Mutating a minibinder against a bacterial YCII-related protein

The target is a bacterial YCII-related domain-containing protein: MTTLFAIHALDRDGALPVRLAHYDAHKAFLSDTSAHGVRIVMSGPLMSDDGEAMIGSLFLVEAPDRSHVEAFNRADPFHAAGIWRAVTITRFLRRQG

The starting design is a 63-residue minibinder: SLSDEEAVAEAERVFGKYGIELKELTASNVLDVARYFYKEGLKAGDEKQIAAMAYLLRKYSRQ

Predicted complex (target, then binder):
Amino acid sequence: MTTLFAIHALDRDGALPVRLAHYDAHKAFLSDTSAHGVRIVMSGPLMSDDGEAMIGSLFLVEAPDRSHVEAFNRADPFHAAGIWRAVTITRFLRRQG
Amino acid sequence: SLSDEEAVAEAERVFGKYGIELKELTASNVLDVARYFYKEGLKAGDEKQIAAMAYLLRKYSRQ
Repeated sequence: MTTLFAIHALDRDGALPVRLAHYDAHKAFLSDTSAHGVRIVMSGPLMSDDGEAMIGSLFLVEAPDRSHVEAFNRADPFHAAGIWRAVTITRFLRRQG
Repeated sequence: SLSDEEAVAEAERVFGKYGIELKELTASNVLDVARYFYKEGLKAGDEKQIAAMAYLLRKYSRQ
């Protein structure tokens, strides 16, 4: 039995060029998450209201527990690049979709 | 009017402020980062930055 978790990550000021520089590594990391026991249900950048800038990352994942999600988040190249100023991981109960 | 060497040096100076190393980027990453700093150069009227990023866009857009 697996549980859903939401990962809500907000970028620090000035992170956008760094995010762009690491995007291919990030995509490669996301292409195979089985090593972390995680399945990505959906993910993508959070955007400014005018749609002009990426300002964070949002993931919905399946995992056995929170510790798997924490390890997955720490392994993301975006984490090592210091892009995120705040990351929140919250258990999610799917009602719709 | 920057030489190729001067353009690379200026790009590395700009990237270095953000901890970005040109040598570690894929071609796709270089194009995305160069477009970002090209736009920032236009906003600032920074002619040296604009020229350096234009050079990178030309160099890394070739197939």

All structures and effects on binding here are computed predictions, presumably reasonable guesses but not measurements.

The first trial puts Ser28Ala and Val33Glu into the binder's second helix. Predicted affinity falls far below that of the baseline, the best design so far, which here is the starting one. Ser28 only grazes target Asp24, but Val33 rests against target Leu20 and Ala21, and the variant has no reliable docked position. Burying a carboxylate against those nonpolar side chains is the likelier problem, though the mutations are not tested separately.

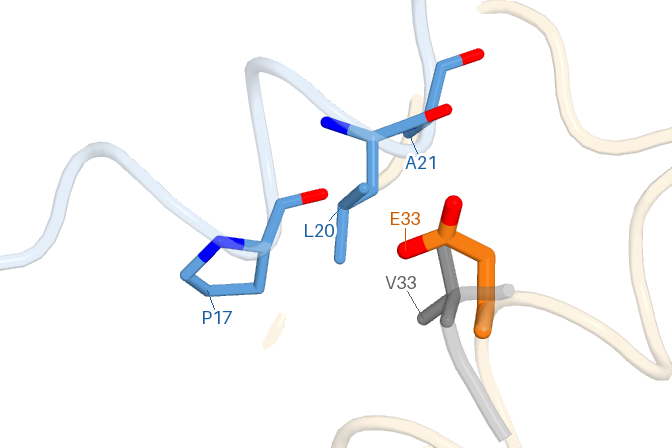
Val33Glu overlaid on the earlier design's pose near target Pro17, Leu20 and Ala21, with the old side chain gray, the new one orange and target residues blue. Only one of the repeated predictions is pictured each time, with dashes for its possible hydrogen bonds; the discussion ignores those that don't recur across predictions.

Trial 2 combines Leu25Ala, in the loop before helix 2, with Tyr36Ile in that helix. Modelled binding trails the baseline badly. Binder Leu25 normally touches target Ala21, while Tyr36 lies across target Leu16, Pro17 and Leu20. Both replacements are smaller and may leave this hydrophobic patch poorly covered, but the variant cannot be placed well enough to tell.

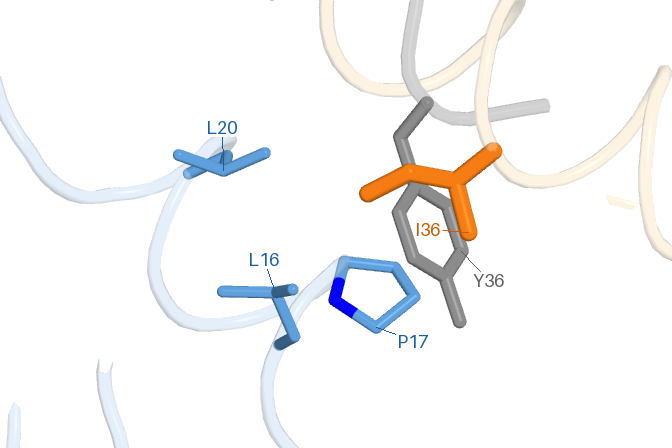
Tyr36Ile beside target Leu16, Pro17 and Leu20.

Trial 3 makes Thr26Ala, Tyr36Trp and Phe37Trp, and the variant is predicted to bind far more weakly than the baseline. Alanine cannot make the hydrogen bond from the binder's loop residue Thr26 to target Asp24. Binder Tyr36 and Phe37 both meet target Pro17, where a pair of indoles may be too bulky. No convincing complex emerges.

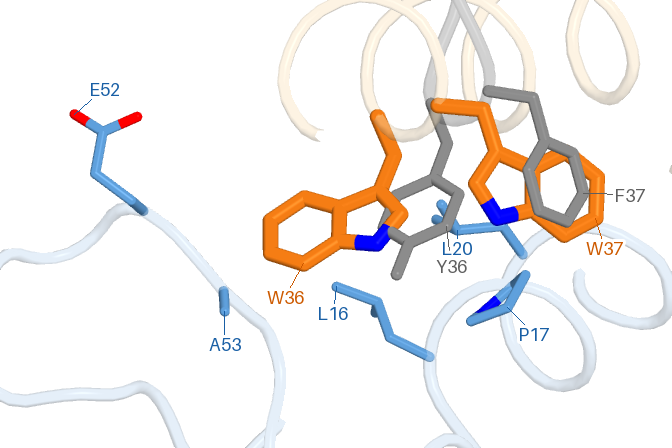
Tyr36Trp and Phe37Trp with target Leu16, Pro17, Leu20, Glu52 and Ala53.

In trial 4, Thr26His, Tyr36Val and Phe37Ile seem to diminish computed affinity sharply. Val36 still reaches target Leu16 and Pro17 but loses Leu20, Ile37 stays on target Pro17, and His26 merely brushes target Asp24 where threonine made a hydrogen bond. Binder Leu25 also loses its packing against target Ala21, as does binder Asn29 against Ala21 and Asp24, which suggests a general loosening of the interface.

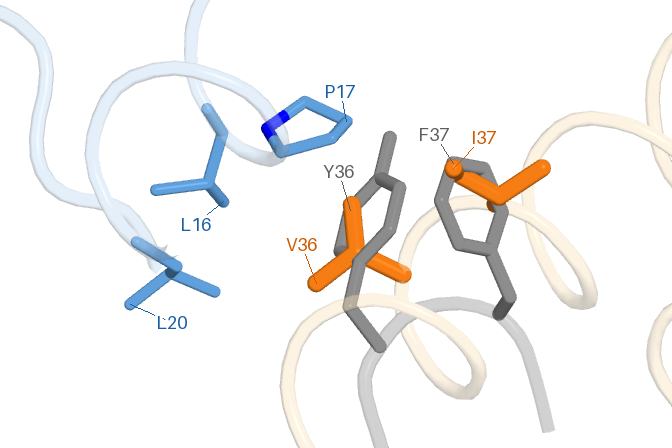
Tyr36Val and Phe37Ile next to target Leu16, Pro17 and Leu20.

Trial 5 brings in Leu25Met, Asp32Ile and Tyr36Gln. Expected affinity is greatly diminished versus the baseline. In the baseline, binder Leu25 contacts target Ala21, and Asp32 and Tyr36, a helical turn apart, share target Leu20. The variant's placement is uncertain, but a flexible polar amide is plausibly a poor substitute for a ring on this surface.

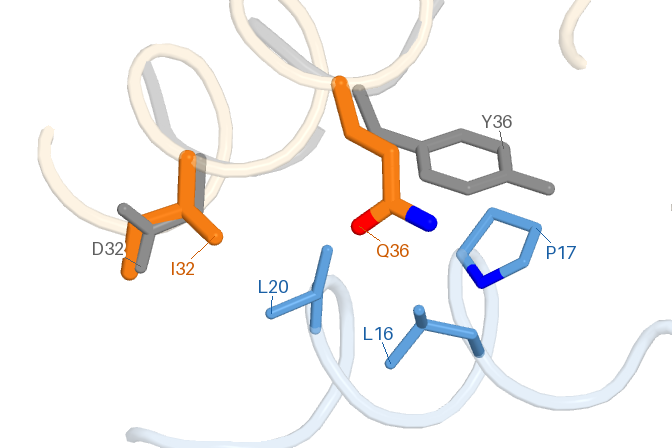
Tyr36Gln and Asp32Ile overlaid on the earlier pose, with target Leu16, Pro17 and Leu20.

Trial 6 pairs Ser28Val with Phe37Tyr, and predicted binding lags far behind the baseline. There is no dependable pose to inspect. Tyrosine adds a hydroxyl to the ring that meets target Pro17, perhaps burying it without a partner. Alternatively, the β-branched valine near target Asp24 may disturb the start of the binder's second helix.

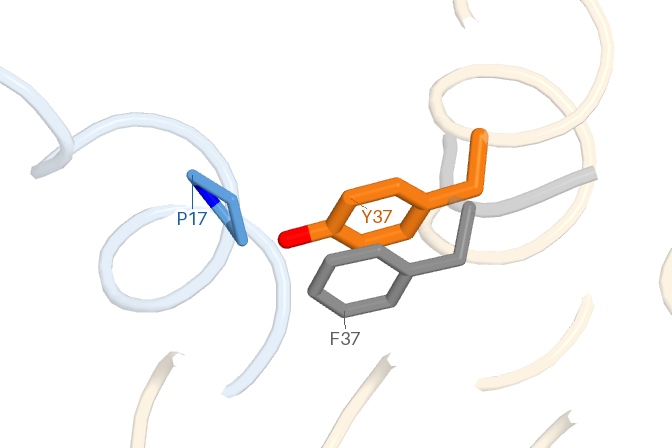
Phe37Tyr beside target Pro17.

Trial 7 tries Asp32Glu, Val33Leu and Phe37Met, all on helix 2. Against the baseline, the variant is modelled as a much weaker binder. The original residues together cover target Pro17, Leu20 and Ala21, and their replacements yield no trustworthy arrangement. Since each mutation preserves charge or hydrophobicity, shape probably matters here as well as chemical class.

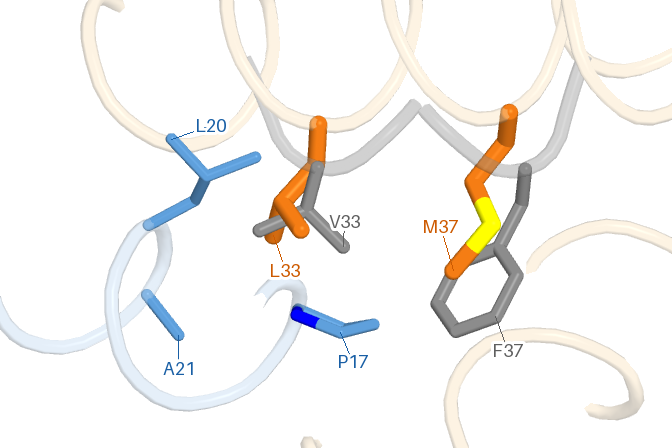
Val33Leu and Phe37Met with target Pro17, Leu20 and Ala21.

Asn29Met and Tyr36His, in trial 8, appear to cut predicted affinity severely. Binder Asn29, early in helix 2, hydrogen bonds to the backbone of target Leu20 and sits against Ala21 and Asp24. Methionine gives up that amide, while histidine offers target Leu16, Pro17 and Leu20 a smaller, more polar ring. Either could explain why the docking becomes uncertain.

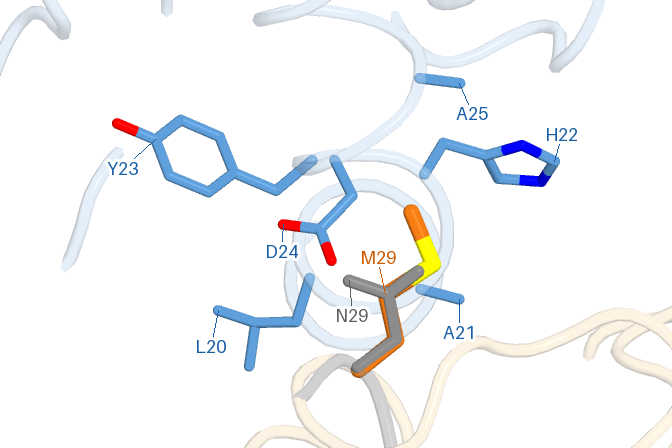
Asn29Met overlaid on the earlier pose, alongside target Leu20 through Ala25.

Trial 9 makes Ile20Trp, Ser28Ala and Phe37Tyr. Computed affinity drops far below the baseline. The binder's loop residue Ile20 nestles among target Pro17, Val18 and Ala21, where tryptophan may not fit. However, the complex is poorly defined, and both other mutations have already appeared in unfavorable combinations, so the blame cannot be assigned.

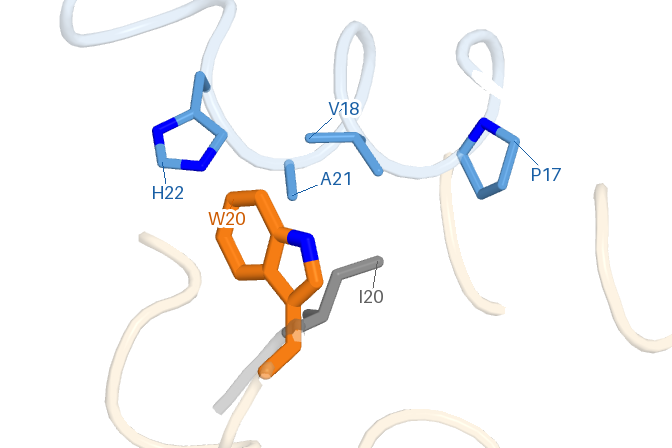
Ile20Trp overlaid on the earlier pose, with target Pro17, Val18, Ala21 and His22.

Trial 10 combines Leu25Tyr and Phe37Leu, and expected binding falls a long way short of the baseline. The side chain on target Ala21 grows, while the one on target Pro17 loses its ring. Crowding at one site and a gap at the other would be a reasonable explanation, though no credible pose is available to support it.

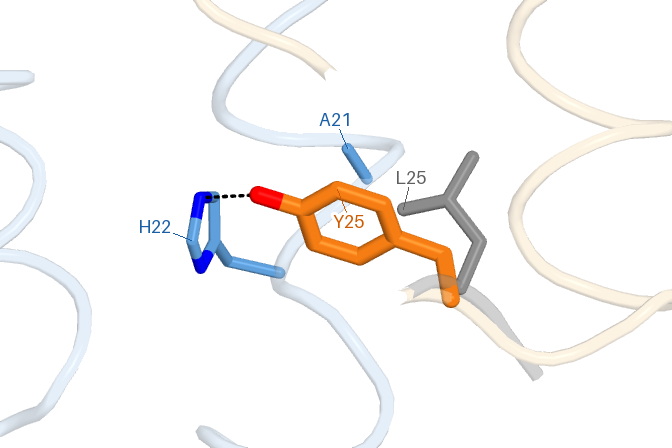
Leu25Tyr near target Ala21 and His22.

Trial 11 introduces Thr26Tyr in the loop and Leu42Glu in helix 2. The variant is predicted to bind more tightly than the baseline. Tyr26 exchanges the threonine's hydrogen bond for packing against target Asp24 and Ala25, and binder Ser28 and Asn29 now hydrogen bond to Asp24, so that residue keeps polar partners. Position 42 has no lasting contact with the target before or after, although an indirect contribution is possible. Both mutations enter the baseline.

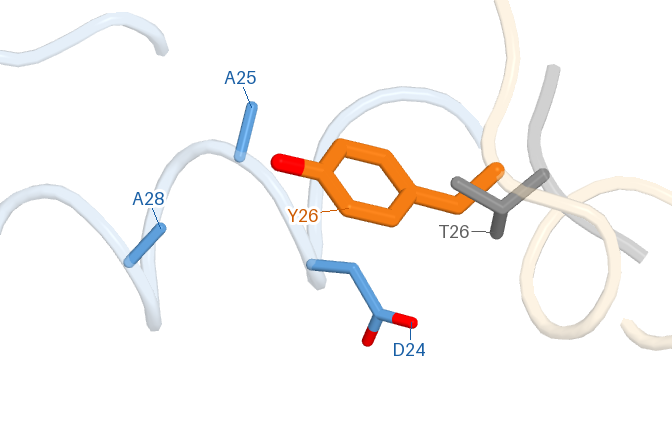
Thr26Tyr with target Asp24, Ala25 and Ala28.

In trial 12, Arg13Ala, Tyr26Thr and Asn29Ala seem to enhance modelled affinity. The restored Thr26 hydrogen bonds to target Asp24 and lies against it. Ala29 keeps only the contact with target Ala21, giving up the asparagine's hydrogen bonds, and binder Ser28 loses its bond to Asp24. Position 13, in helix 1, makes no persistent target contact. The contacts do not readily explain the gain, but all three mutations carry forward.

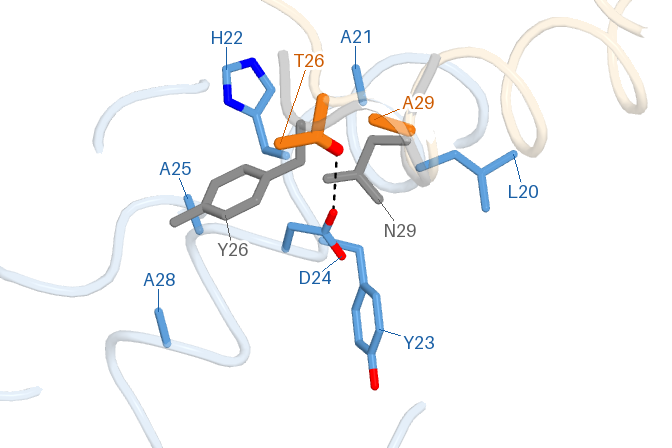
Asn29Ala and Tyr26Thr alongside target Leu20 through Ala25, and Ala28.

Trial 13 places Asp4Glu and Lys17Glu in helix 1. Predicted affinity stays about level with the baseline. Neither position steadily engages the target in either form, which presumably explains why the added negative charge matters little. Neither mutation is kept.

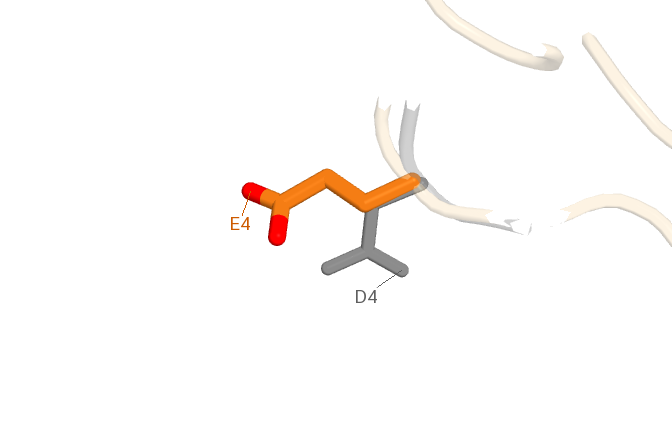
Asp4Glu, with no target residue near enough to draw.

Trial 14 makes Val33Phe and Phe37Val, and computed binding trails the baseline by a wide margin. The swap preserves composition yet leaves no well-defined complex. Phenylalanine may be too large against target Leu20 and Ala21, and valine may cover target Pro17 less well, so where the bulk sits appears to matter.

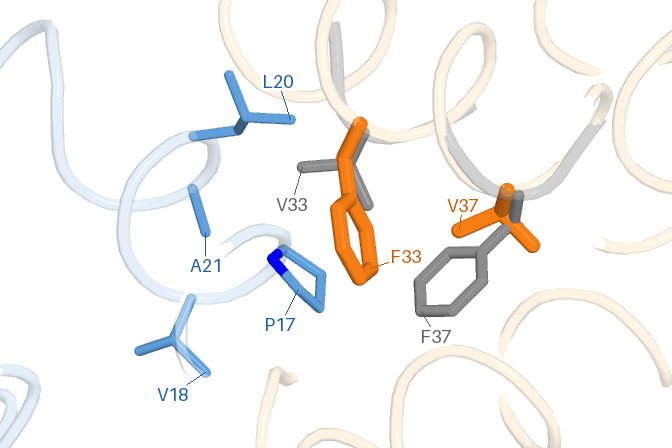
Val33Phe and Phe37Val overlaid on the earlier pose, with target Pro17, Val18, Leu20 and Ala21.

Trial 15 combines Leu25Ser, Val33Ser and Tyr36Phe. The variant is expected to bind much more weakly than the baseline. The serines remove nonpolar surface that covered target Leu20 and Ala21, a likely reason the binder finds no settled position. Phenylalanine retains the ring that meets target Leu16, Pro17 and Leu20, so this trial cannot tell us whether the tyrosine hydroxyl matters apart from the serines.

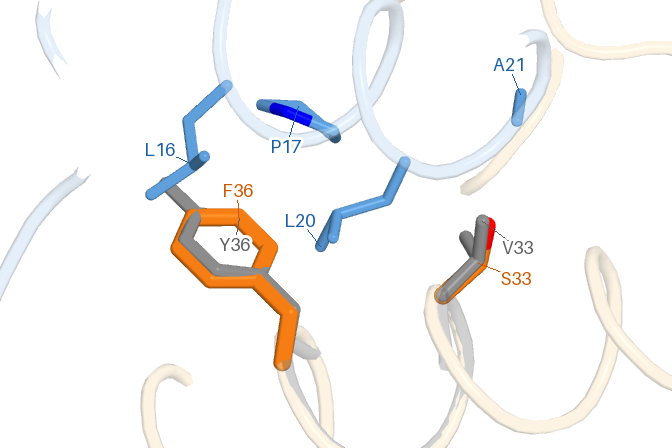
Tyr36Phe and Val33Ser overlaid on the earlier pose, with target Leu16, Pro17, Leu20 and Ala21.

In trial 16, Thr26Ser, Ala29Ser and Ala54Glu seem to leave predicted affinity essentially intact. Ser26 keeps the hydrogen bond to target Asp24 but not the threonine's packing, and Ser29 trades contact with target Ala21 for a hydrogen bond to Asp24. These gains and losses may cancel. Position 54, in helix 3, has no stable target contact either way. The baseline stands.

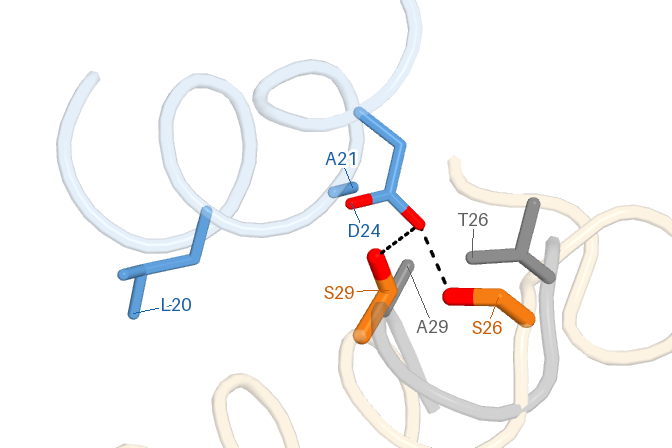
Ala29Ser and Thr26Ser near target Leu20, Ala21 and Asp24.

Trial 17 tries Thr26Asn and Ala29Val. Modelled affinity is heavily reduced from the baseline, and the binding geometry becomes unreliable. Asparagine may not reproduce the threonine's hydrogen bond to target Asp24, and a branched valine may crowd the spot where alanine meets target Ala21.

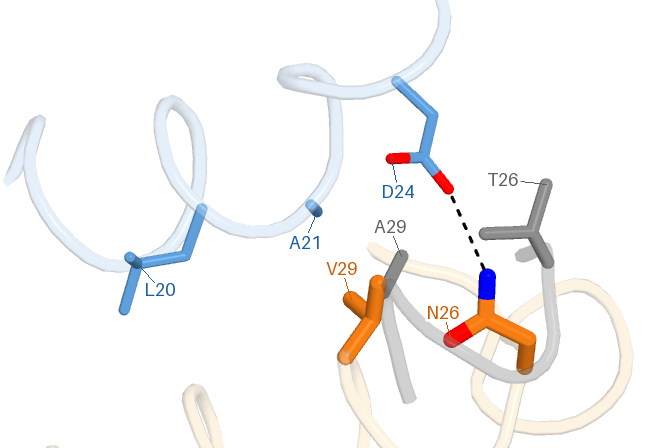
Ala29Val and Thr26Asn near target Leu20, Ala21 and Asp24.

Trial 18 makes Ala29Asn and Asp32Arg, and predicted binding surpasses the baseline. Where alanine touched only target Ala21, Asn29 fits against Ala21 and Asp24 and hydrogen bonds to their backbone. Arg32 keeps the aspartate's contact with target Leu20, extends to Tyr23 and forms a salt bridge with Asp24. It also approaches the positive charge of target Lys27, a possible cost that is apparently outweighed. The salt bridge is an attractive explanation, though neither mutation is tested alone. Both join the baseline.

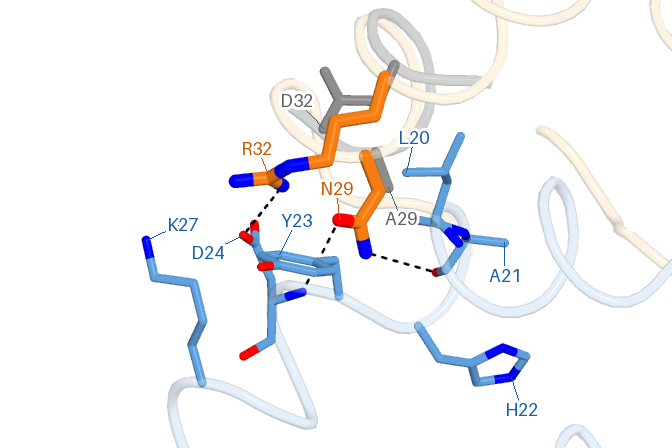
Ala29Asn and Asp32Arg with target Leu20 through Asp24, and Lys27.

Trial 19 pairs Thr26His with Asn29Leu. The variant is computed to bind far more weakly than the baseline and is not kept. It lacks the threonine hydroxyl that bonds to target Asp24, and leucine's side chain cannot hydrogen bond to the backbone of target Ala21 and Asp24. Losing these polar anchors may be why no clear binding mode remains.

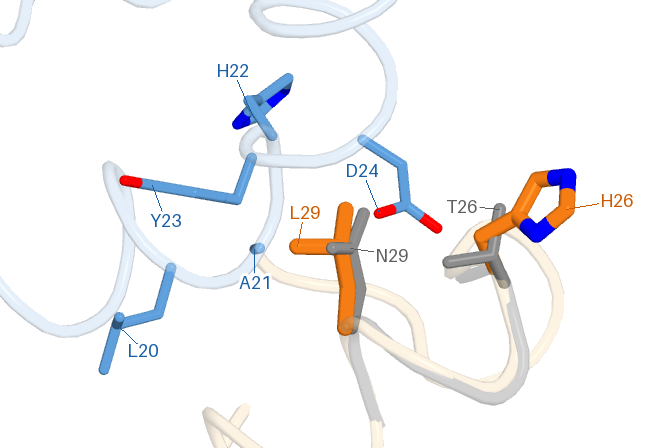
Asn29Leu and Thr26His overlaid on the earlier pose, alongside target Leu20 through Asp24.

The best design overall comes from trial 18 and is predicted to bind far better than the start. Because positions 26 and 29 return to their original residues, its net mutations are Arg13Ala, Asp32Arg and Leu42Glu, and its interface is modelled with confidence.

Its sequence is: SLSDEEAVAEAEAVFGKYGIELKELTASNVLRVARYFYKEGEKAGDEKQIAAMAYLLRKYSRQ

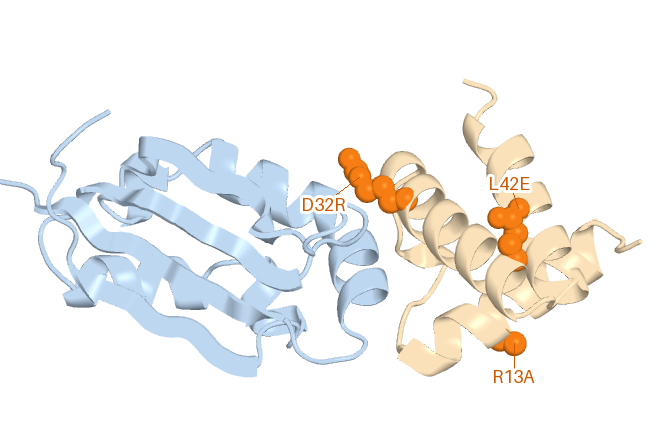
The whole final complex, with the target pale blue, the binder pale orange and side chains that differ from the start as orange spheres.

The predictions favor a closely fitted hydrophobic surface over the target's helical patch of Leu16, Pro17, Val18, Leu20 and Ala21. The binder supplies it with aliphatic Ile20 and Leu25, compact Val33, and aromatic Tyr18, Tyr36 and Phe37. Tyr18 is never varied, and every trial altering any of the others is predicted to be far worse. Those mutations all come in combinations, but the cautious course is to avoid enlarging these side chains, shrinking them or making them polar.

Around target Asp24, the predictions favor polar partners: threonine or serine at binder position 26, asparagine at 29 to reach the target backbone, and a long, positive arginine at 32. This edge is more forgiving, since tyrosine at 26 and alanine or serine at 29 also occur in variants that hold or improve predicted binding. Larger hydrophobic residues at 29, and histidine, asparagine or alanine at 26, appear only in strongly disfavored combinations. Away from the interface, binder Ala13 and Glu42 accompany predicted gains, but their own contributions remain unknown.